# Substitutions in a minibinder against a DUF2294 family protein

The target was a DUF2294 family protein from an Actinomycetota bacterium.

Target sequence: MPTDQVHLRGGELNAALASAVVGIYRTHLGRGPSSACTLHNDDVVTVVMREVMTNAERSLAISGSGPDVSNMRRLFQDTMETDFRVAVERLTDRKVVAFISGNSVNPDVAVETFILDAAL

Starting minibinder: MKRVMERIRDLFLEFLSIAKKYGEKAALKESLKMIEAIDRFLEEYDPEKDEEEQFQKVKKELEKIMEEFLKKVS

Co-folded model of the target and the binder:
Amino acid sequence: MPTDQVHLRGGELNAALASAVVGIYRTHLGRGPSSACTLHNDDVVTVVMREVMTNAERSLAISGSGPDVSNMRRLFQDTMETDFRVAVERLTDRKVVAFISGNSVNPDVAVETFILDAAL
Amino acid sequence: MKRVMERIRDLFLEFLSIAKKYGEKAALKESLKMIEAIDRFLEEYDPEKDEEEQFQKVKKELEKIMEEFLKKVS
């Protein structure tokens, strides 16, 4: 009853986590990645997103501002922390004890990693 | 187009540096506006037209963003 009647599990949970994170990106930045996938193992959840940069950001990066674009995107990720935590805790029925963001400009990839207080 | 983007980059970084003096939240808000303006420039850019004329358009947009910001925080 607990896992199949009340809470999402497996692939459905992964899809919901990816969808929630993408939605938060769209809410904060006005656009989201072209693709996202969720990986989880034990107490670790990672959402990997691809093609998150706009043409402006990509062009700035190509013109020599890659580190500046990466730093700016890290700040964007930081502003989304509260919304991320709320969504992930709701979907996993766990507490987020650590939140770690990363991004790459080339290739265009962003990651949101959550360490939970218990294994899924 | 390389030279234009380098000039846009320089303006972006200058204005971002100014906005950062007022906090990370201010820097984020202004950077999003500037990125949107640069996205419009890239969408509308015509390599068959005068490069300097097109650059001056986006330059004015970026300057307006920073001018309005500075009035608000002064």

All structures and outcomes described here were predicted computationally, and none was tested in an experiment.

## Helix 1 and the two ends of helix 2

The first candidate, Arg9Leu in binder helix 1, was expected to reduce affinity. Arg9 had donated a hydrogen bond to the backbone of target Ser63 and rested against target Ser65. A leucine side chain is shorter and cannot make that bond, which may explain the loss, although the candidate could not be placed reliably on the target.

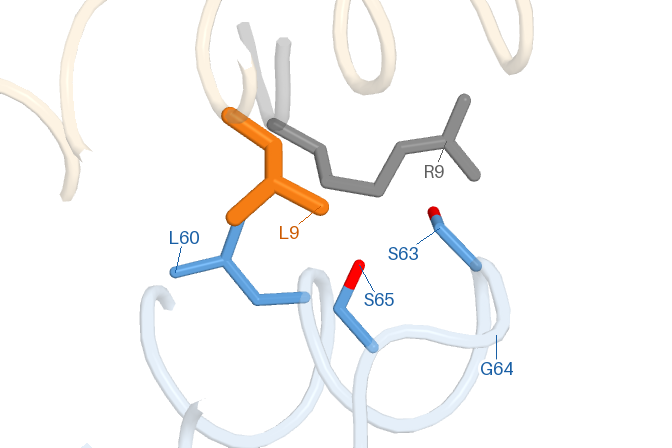
Arg9Leu, with the old side chain in gray, the new one in orange, and target Leu60, Ser63, Gly64 and Ser65 in blue. These views use one predicted model apiece and draw its polar contacts as dashes; the discussion ignores those that don't recur across predictions.

Lys25Tyr, near the start of binder helix 2, was expected to enhance affinity. The lysine had made no lasting contact, whereas the tyrosine lay against target Leu75 and Thr79. Its ring probably covered a stretch of target helix that the flexible lysine had left open, though several other contacts also shifted. This candidate became the parent sequence, the design on which further substitutions were made.

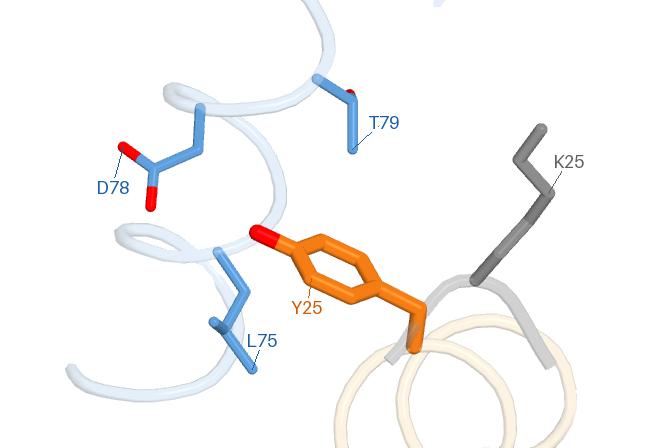
Lys25Tyr beside target Leu75, Asp78 and Thr79.

At the other end of helix 2, Leu42Ile was expected to reduce affinity. Both side chains touched target Asn55 and Ala56, so the contacts did not explain the difference. The parent sequence kept its leucine.

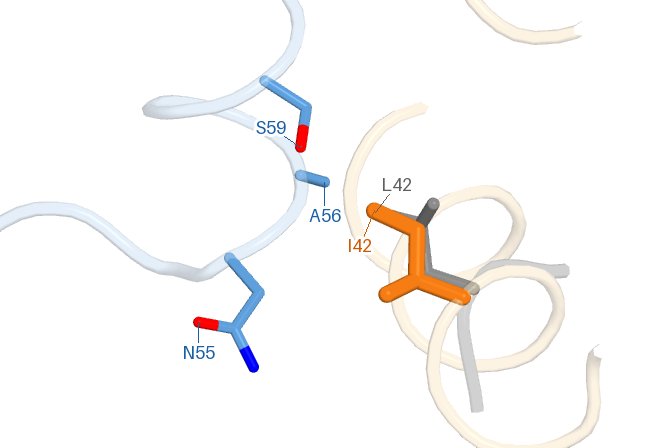
Leu42Ile with target Asn55, Ala56 and Ser59.

For Tyr25Phe/Leu42Met, the expectation was a large reduction in affinity. Phenylalanine, which lacks the tyrosine hydroxyl, did not hold the contacts with target Leu75 and Thr79. Methionine still met target Asn55 and Ala56 and also reached Ser59, while binder Ile38 lost touch with target Leu60. Neither substitution was tested alone, so their effects could not be separated.

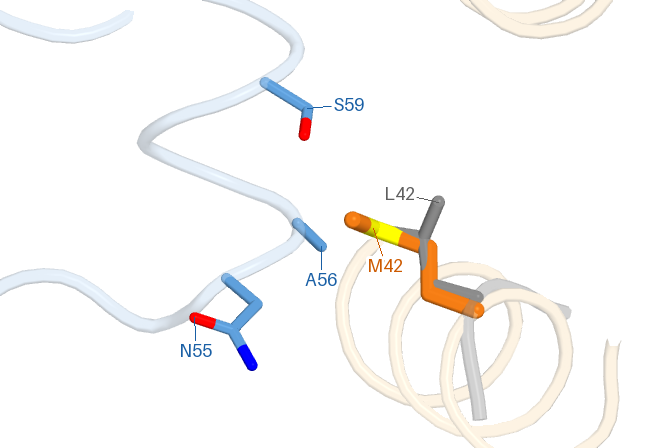
Leu42Met with target Asn55, Ala56 and Ser59.

Leu42Ile/Glu51Ile was expected to enhance affinity, and both substitutions entered the parent sequence. Binder Ile42 again sat against target Asn55 and Ala56, and position 51, in binder helix 3, had no stable target contact as either residue. Elsewhere, binder Tyr25 gained a hydrogen bond to target Asp78, and binder Glu24 formed a salt bridge with target Arg74.

Since Leu42Ile alone had been unfavorable in the same parent sequence, the benefit appeared to come from Glu51Ile, at least alongside Ile42. It may have acted indirectly, by changing how the binder's helices sat together.

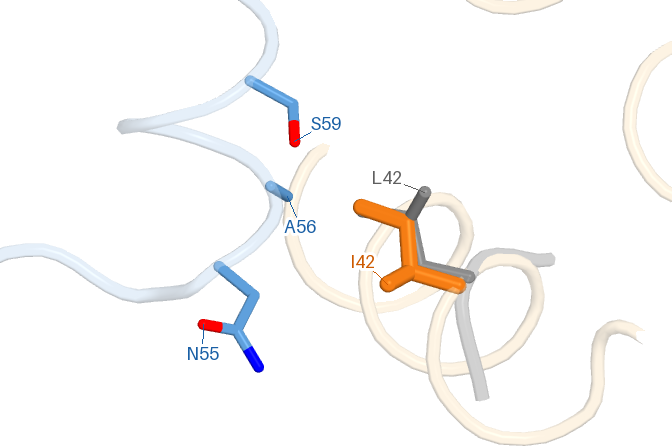
Leu42Ile, from the Leu42Ile/Glu51Ile candidate, with target Asn55, Ala56 and Ser59.

## Along helix 2 and the adjoining face of helix 1

Glu36Asp, in binder helix 2, was expected to reduce affinity sharply. Neither acid made a persistent target contact, but the salt bridge from binder Glu24 to target Arg74 disappeared and another formed between binder Lys20 and target Asp68. These shifts offered no clear explanation. Aspartate favors helices less than glutamate does, so the cost may have lain in the binder's own structure.

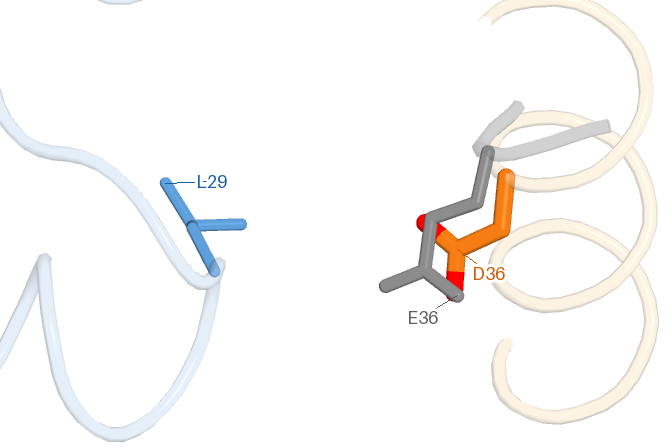
Glu36Asp with target Leu29.

Restoring the original residue with Tyr25Lys was expected to leave affinity about the same. Lysine touched target Leu75 but gave up the tyrosine's packing and hydrogen bond with target Asp78. Next to it, binder Glu24 traded its salt bridge for a hydrogen bond to target Asn71. Lysine had not reached Leu75 in the starting design, which suggested that tyrosine's advantage depended on the surrounding sequence. Tyr25 was retained.

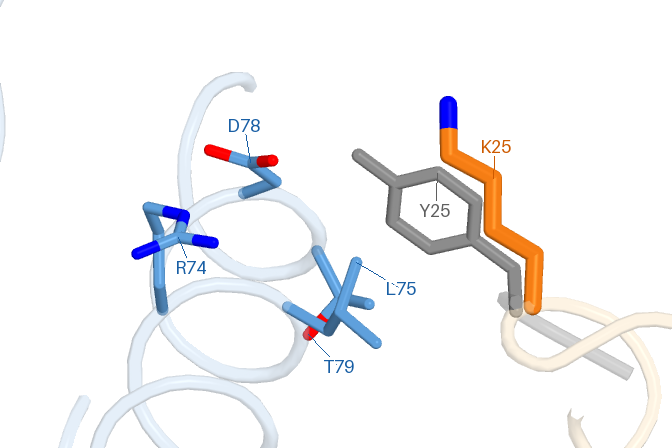
Tyr25Lys beside target Arg74, Leu75, Asp78 and Thr79.

Leu16Asn/Tyr25Thr altered helices 1 and 2 together, and was expected to reduce affinity greatly. Binder Leu16 had leaned on target Asp68, which the asparagine only grazed. Threonine made only marginal contact with target Leu75 and lost the bond to Asp78. Thinner packing at both sites was a plausible cause, with the share of each unknown.

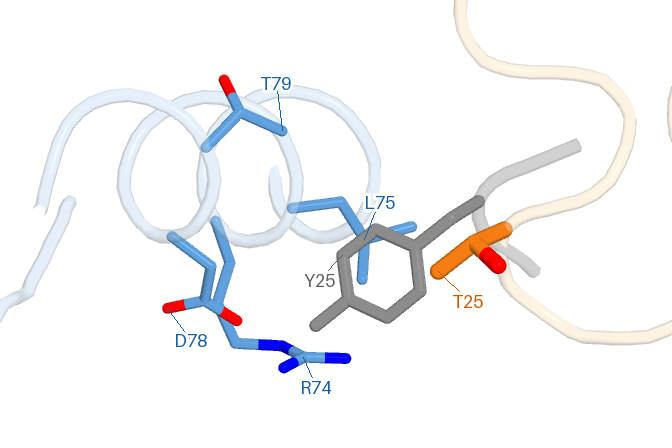
Tyr25Thr beside target Arg74, Leu75, Asp78 and Thr79.

With Asp39Thr, late in binder helix 2, affinity was expected to fall steeply. Asp39 had hydrogen-bonded to target Thr54 and to the backbone of Asn55 and Ala56, where a target loop runs into a helix. The first turn of a helix exposes backbone NH groups, which suit a negatively charged carboxylate. Neutral, branched threonine probably could not fill that role, and the modelled complex was too uncertain to show its contacts.

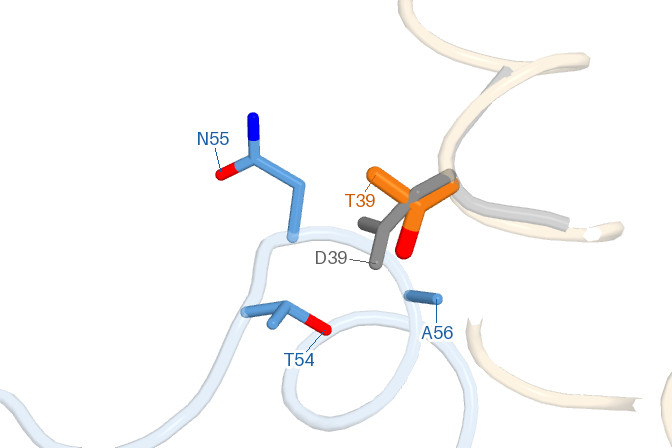
Asp39Thr laid onto the pose of the parent sequence, with target Thr54, Asn55 and Ala56.

Tyr25Leu was expected to reduce affinity substantially. Leucine found no steady partner in place of target Leu75 and Asp78, and neighboring binder Glu24 lost its contacts with target Arg74 and Leu75. Hydrophobicity alone was apparently insufficient here. Tyrosine and lysine both combine a long reach with a polar tip, which may fit this partly charged surface better.

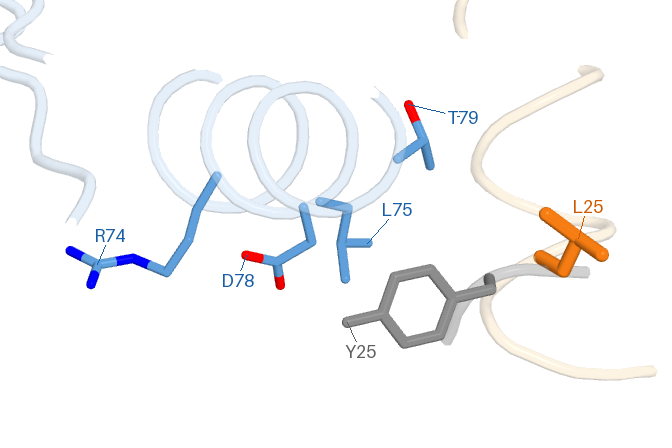
Tyr25Leu beside target Arg74, Leu75, Asp78 and Thr79.

In helix 1, Leu16Phe brought a large reduction in expected affinity. The side chain switched from target Asp68 to Met72, while binder Ser31 lost its own contact with Met72 and binder Tyr25 stopped packing against target Asp78. An aromatic ring often pairs well with methionine, but here its bulk may have disturbed the seating of helix 2.

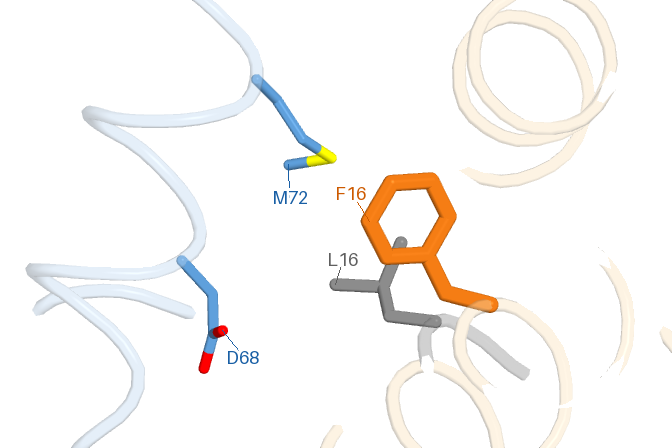
Leu16Phe with target Asp68 and Met72.

The helix 2 pair Ile35Asp/Asp39Leu was expected to reduce affinity severely. Binder Ile35 had nestled against target Glu57 and Met72, so an aspartate there would put a negative charge near another acid and a nonpolar side chain. Leucine at 39, in turn, could not accept hydrogen bonds from the target's Thr54 to Ala56 segment. Either mismatch could have mattered, and no dependable binding arrangement emerged.

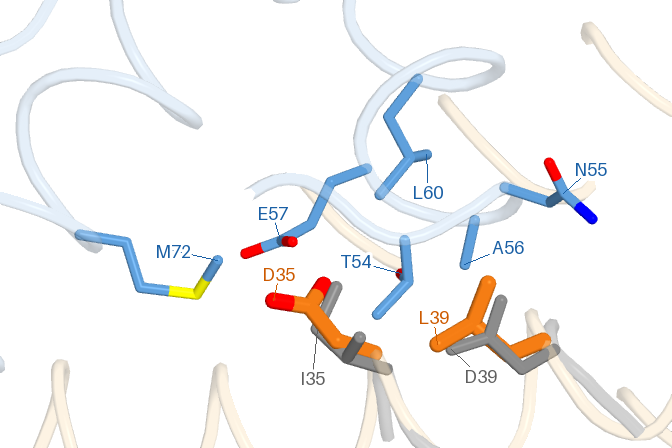
Ile35Asp/Asp39Leu laid onto the pose of the parent sequence, with target Thr54, Asn55, Ala56, Glu57, Leu60 and Met72.

Tyr25Pro was expected to reduce affinity. Proline kept none of the tyrosine's contacts with target Leu75 and Asp78, and the salt bridge from binder Glu24 was lost. The penalty was milder than with leucine, perhaps because proline is tolerated near the start of a helix and Glu24 still touched target Leu75.

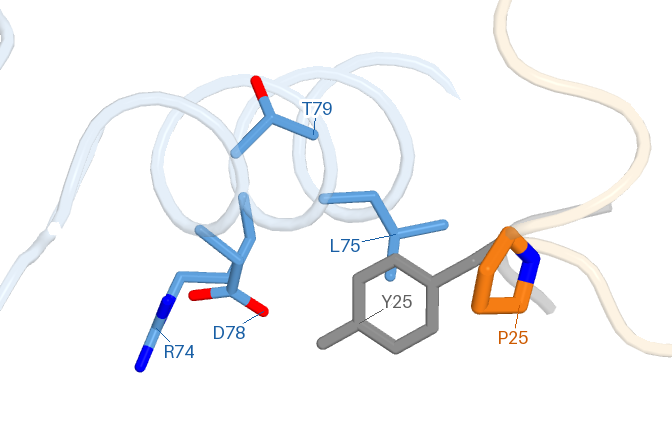
Tyr25Pro beside target Arg74, Leu75, Asp78 and Thr79.

Reversing a charge with Asp39Arg was expected to reduce affinity greatly. Arginine offered a long, positive hydrogen-bond donor where the backbone of target Asn55 and Ala56 had met a compact acceptor. As with every other candidate lacking Asp39, the binder's placement was uncertain, consistent with this aspartate anchoring the complex.

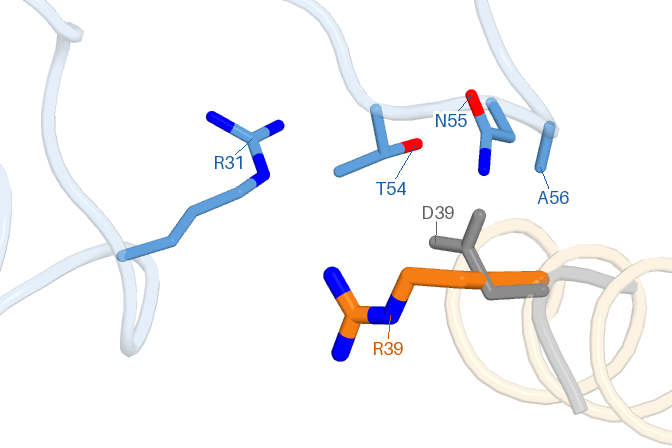
Asp39Arg laid onto the pose of the parent sequence, with target Arg31, Thr54, Asn55 and Ala56.

Ser31Tyr, in the middle of binder helix 2, was expected to enhance affinity greatly. The serine had touched only target Met72. Tyrosine packed against target Glu57, Met72 and Phe76 and hydrogen-bonded to Glu57. It likely filled unused space, presenting its ring to the nonpolar side chains and its hydroxyl to the acid.

Helix 1 contacts changed too: binder Phe12 left target Met72 for Ser65 and Val69, while binder Leu16 picked up Met72. The salt bridge from binder Glu24 to target Arg74 vanished here as well, so its loss was a weak explanation for earlier setbacks. Tyr31 joined the parent sequence.

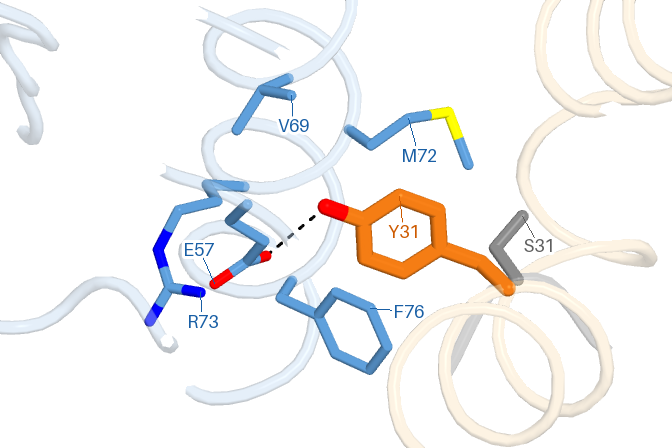
Ser31Tyr among target Glu57, Val69, Met72, Arg73 and Phe76.

## The target-facing side of helix 1

Met5Leu, early in binder helix 1, made no appreciable difference to expected affinity. Methionine had rested on target Ser59, whereas leucine only brushed Ser59 and Ser63. That contact may have contributed little, or new packing elsewhere, such as binder Arg9 against target Leu60, may have compensated. Met5 stayed in the parent sequence.

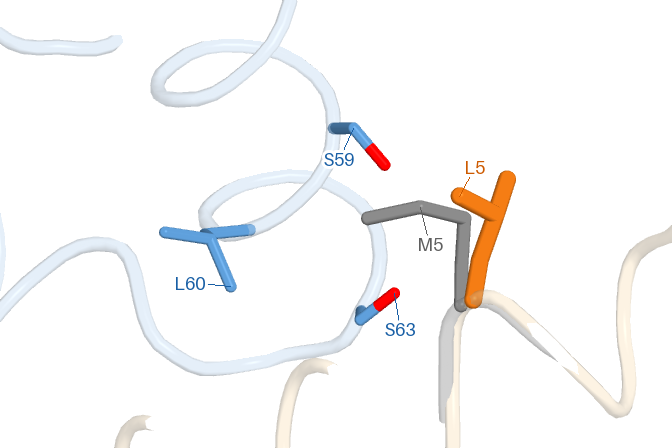
Met5Leu with target Ser59, Leu60 and Ser63.

With Leu16Ala, affinity was expected to remain roughly unchanged. Alanine kept the contact with target Asp68 but no longer reached Met72. Meanwhile, binder Phe12 touched target Asp68 and binder Lys20 formed a salt bridge to it, possibly offsetting the loss. A large side chain at position 16 thus seemed dispensable in this background, though Leu16 was kept.

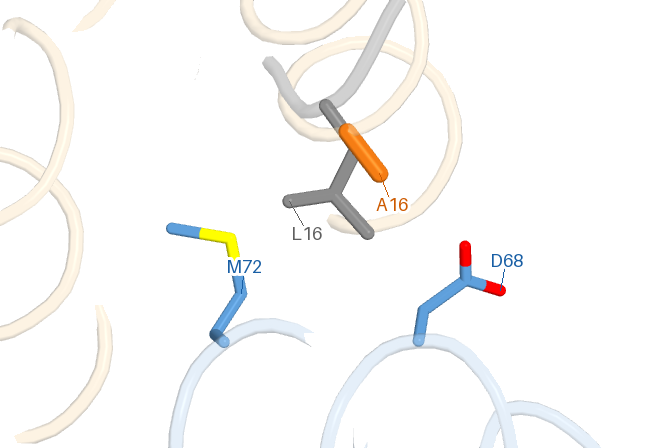
Leu16Ala with target Asp68 and Met72.

Phe12Trp/Tyr25Lys was expected to reduce affinity. Tryptophan preserved the phenylalanine's contacts with target Leu60, Ser65 and Val69 and added Asp68, while lysine held target Leu75 but lost Asp78 and Thr79. The earlier neutral result for Tyr25Lys cast some suspicion on the larger ring. However, that comparison preceded Ser31Tyr, so either substitution could have been responsible.

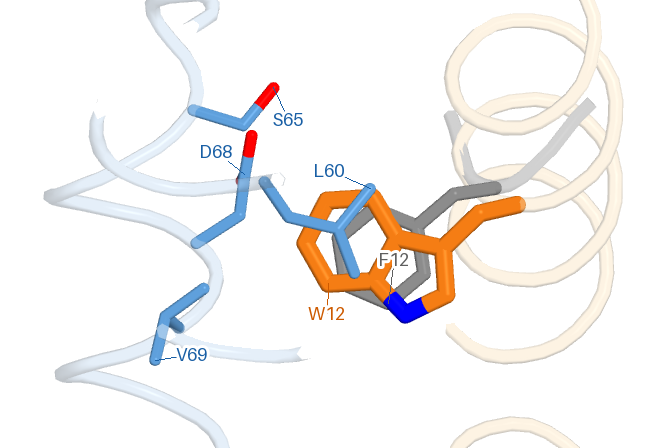
Phe12Trp with target Leu60, Ser65, Asp68 and Val69.

## The interface as a whole

The best design carried Lys25Tyr/Ser31Tyr/Leu42Ile/Glu51Ile, which together were expected to enhance affinity greatly over the starting minibinder.

Its sequence was: MKRVMERIRDLFLEFLSIAKKYGEYAALKEYLKMIEAIDRFIEEYDPEKDIEEQFQKVKKELEKIMEEFLKKVS

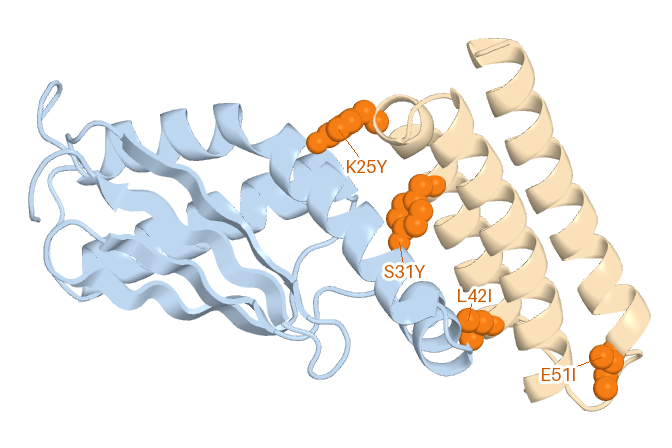
The final complex, with the target in pale blue, the binder in pale orange, and side chains that differ from the start as orange spheres.

The predictions favored a binder that matched both polar and nonpolar target groups along helix 2. At binder position 39, that meant aspartate, accepting hydrogen bonds from target Thr54, Asn55 and Ala56. At 31, it meant tyrosine, bridging target Glu57 and the Met72 and Phe76 patch, with binder Leu28, Leu32 and Ile35 packing nearby. At 25, tyrosine suited target Leu75 and Asp78, although lysine matched it in one background.

On helix 1, the favored design kept Arg9 bonded to the backbone of target Ser63 and Phe12 against target Leu60 and Val69, while binder positions 5 and 16 tolerated leucine and alanine, respectively. Binder Ile42 was favored only together with Ile51.

The predictions argued against replacing binder Asp39, and against leucine at 9, leucine or proline at 25, and phenylalanine at 16. They also disfavored aspartate at 36, even though that substitution looked conservative and made no steady contact with the target.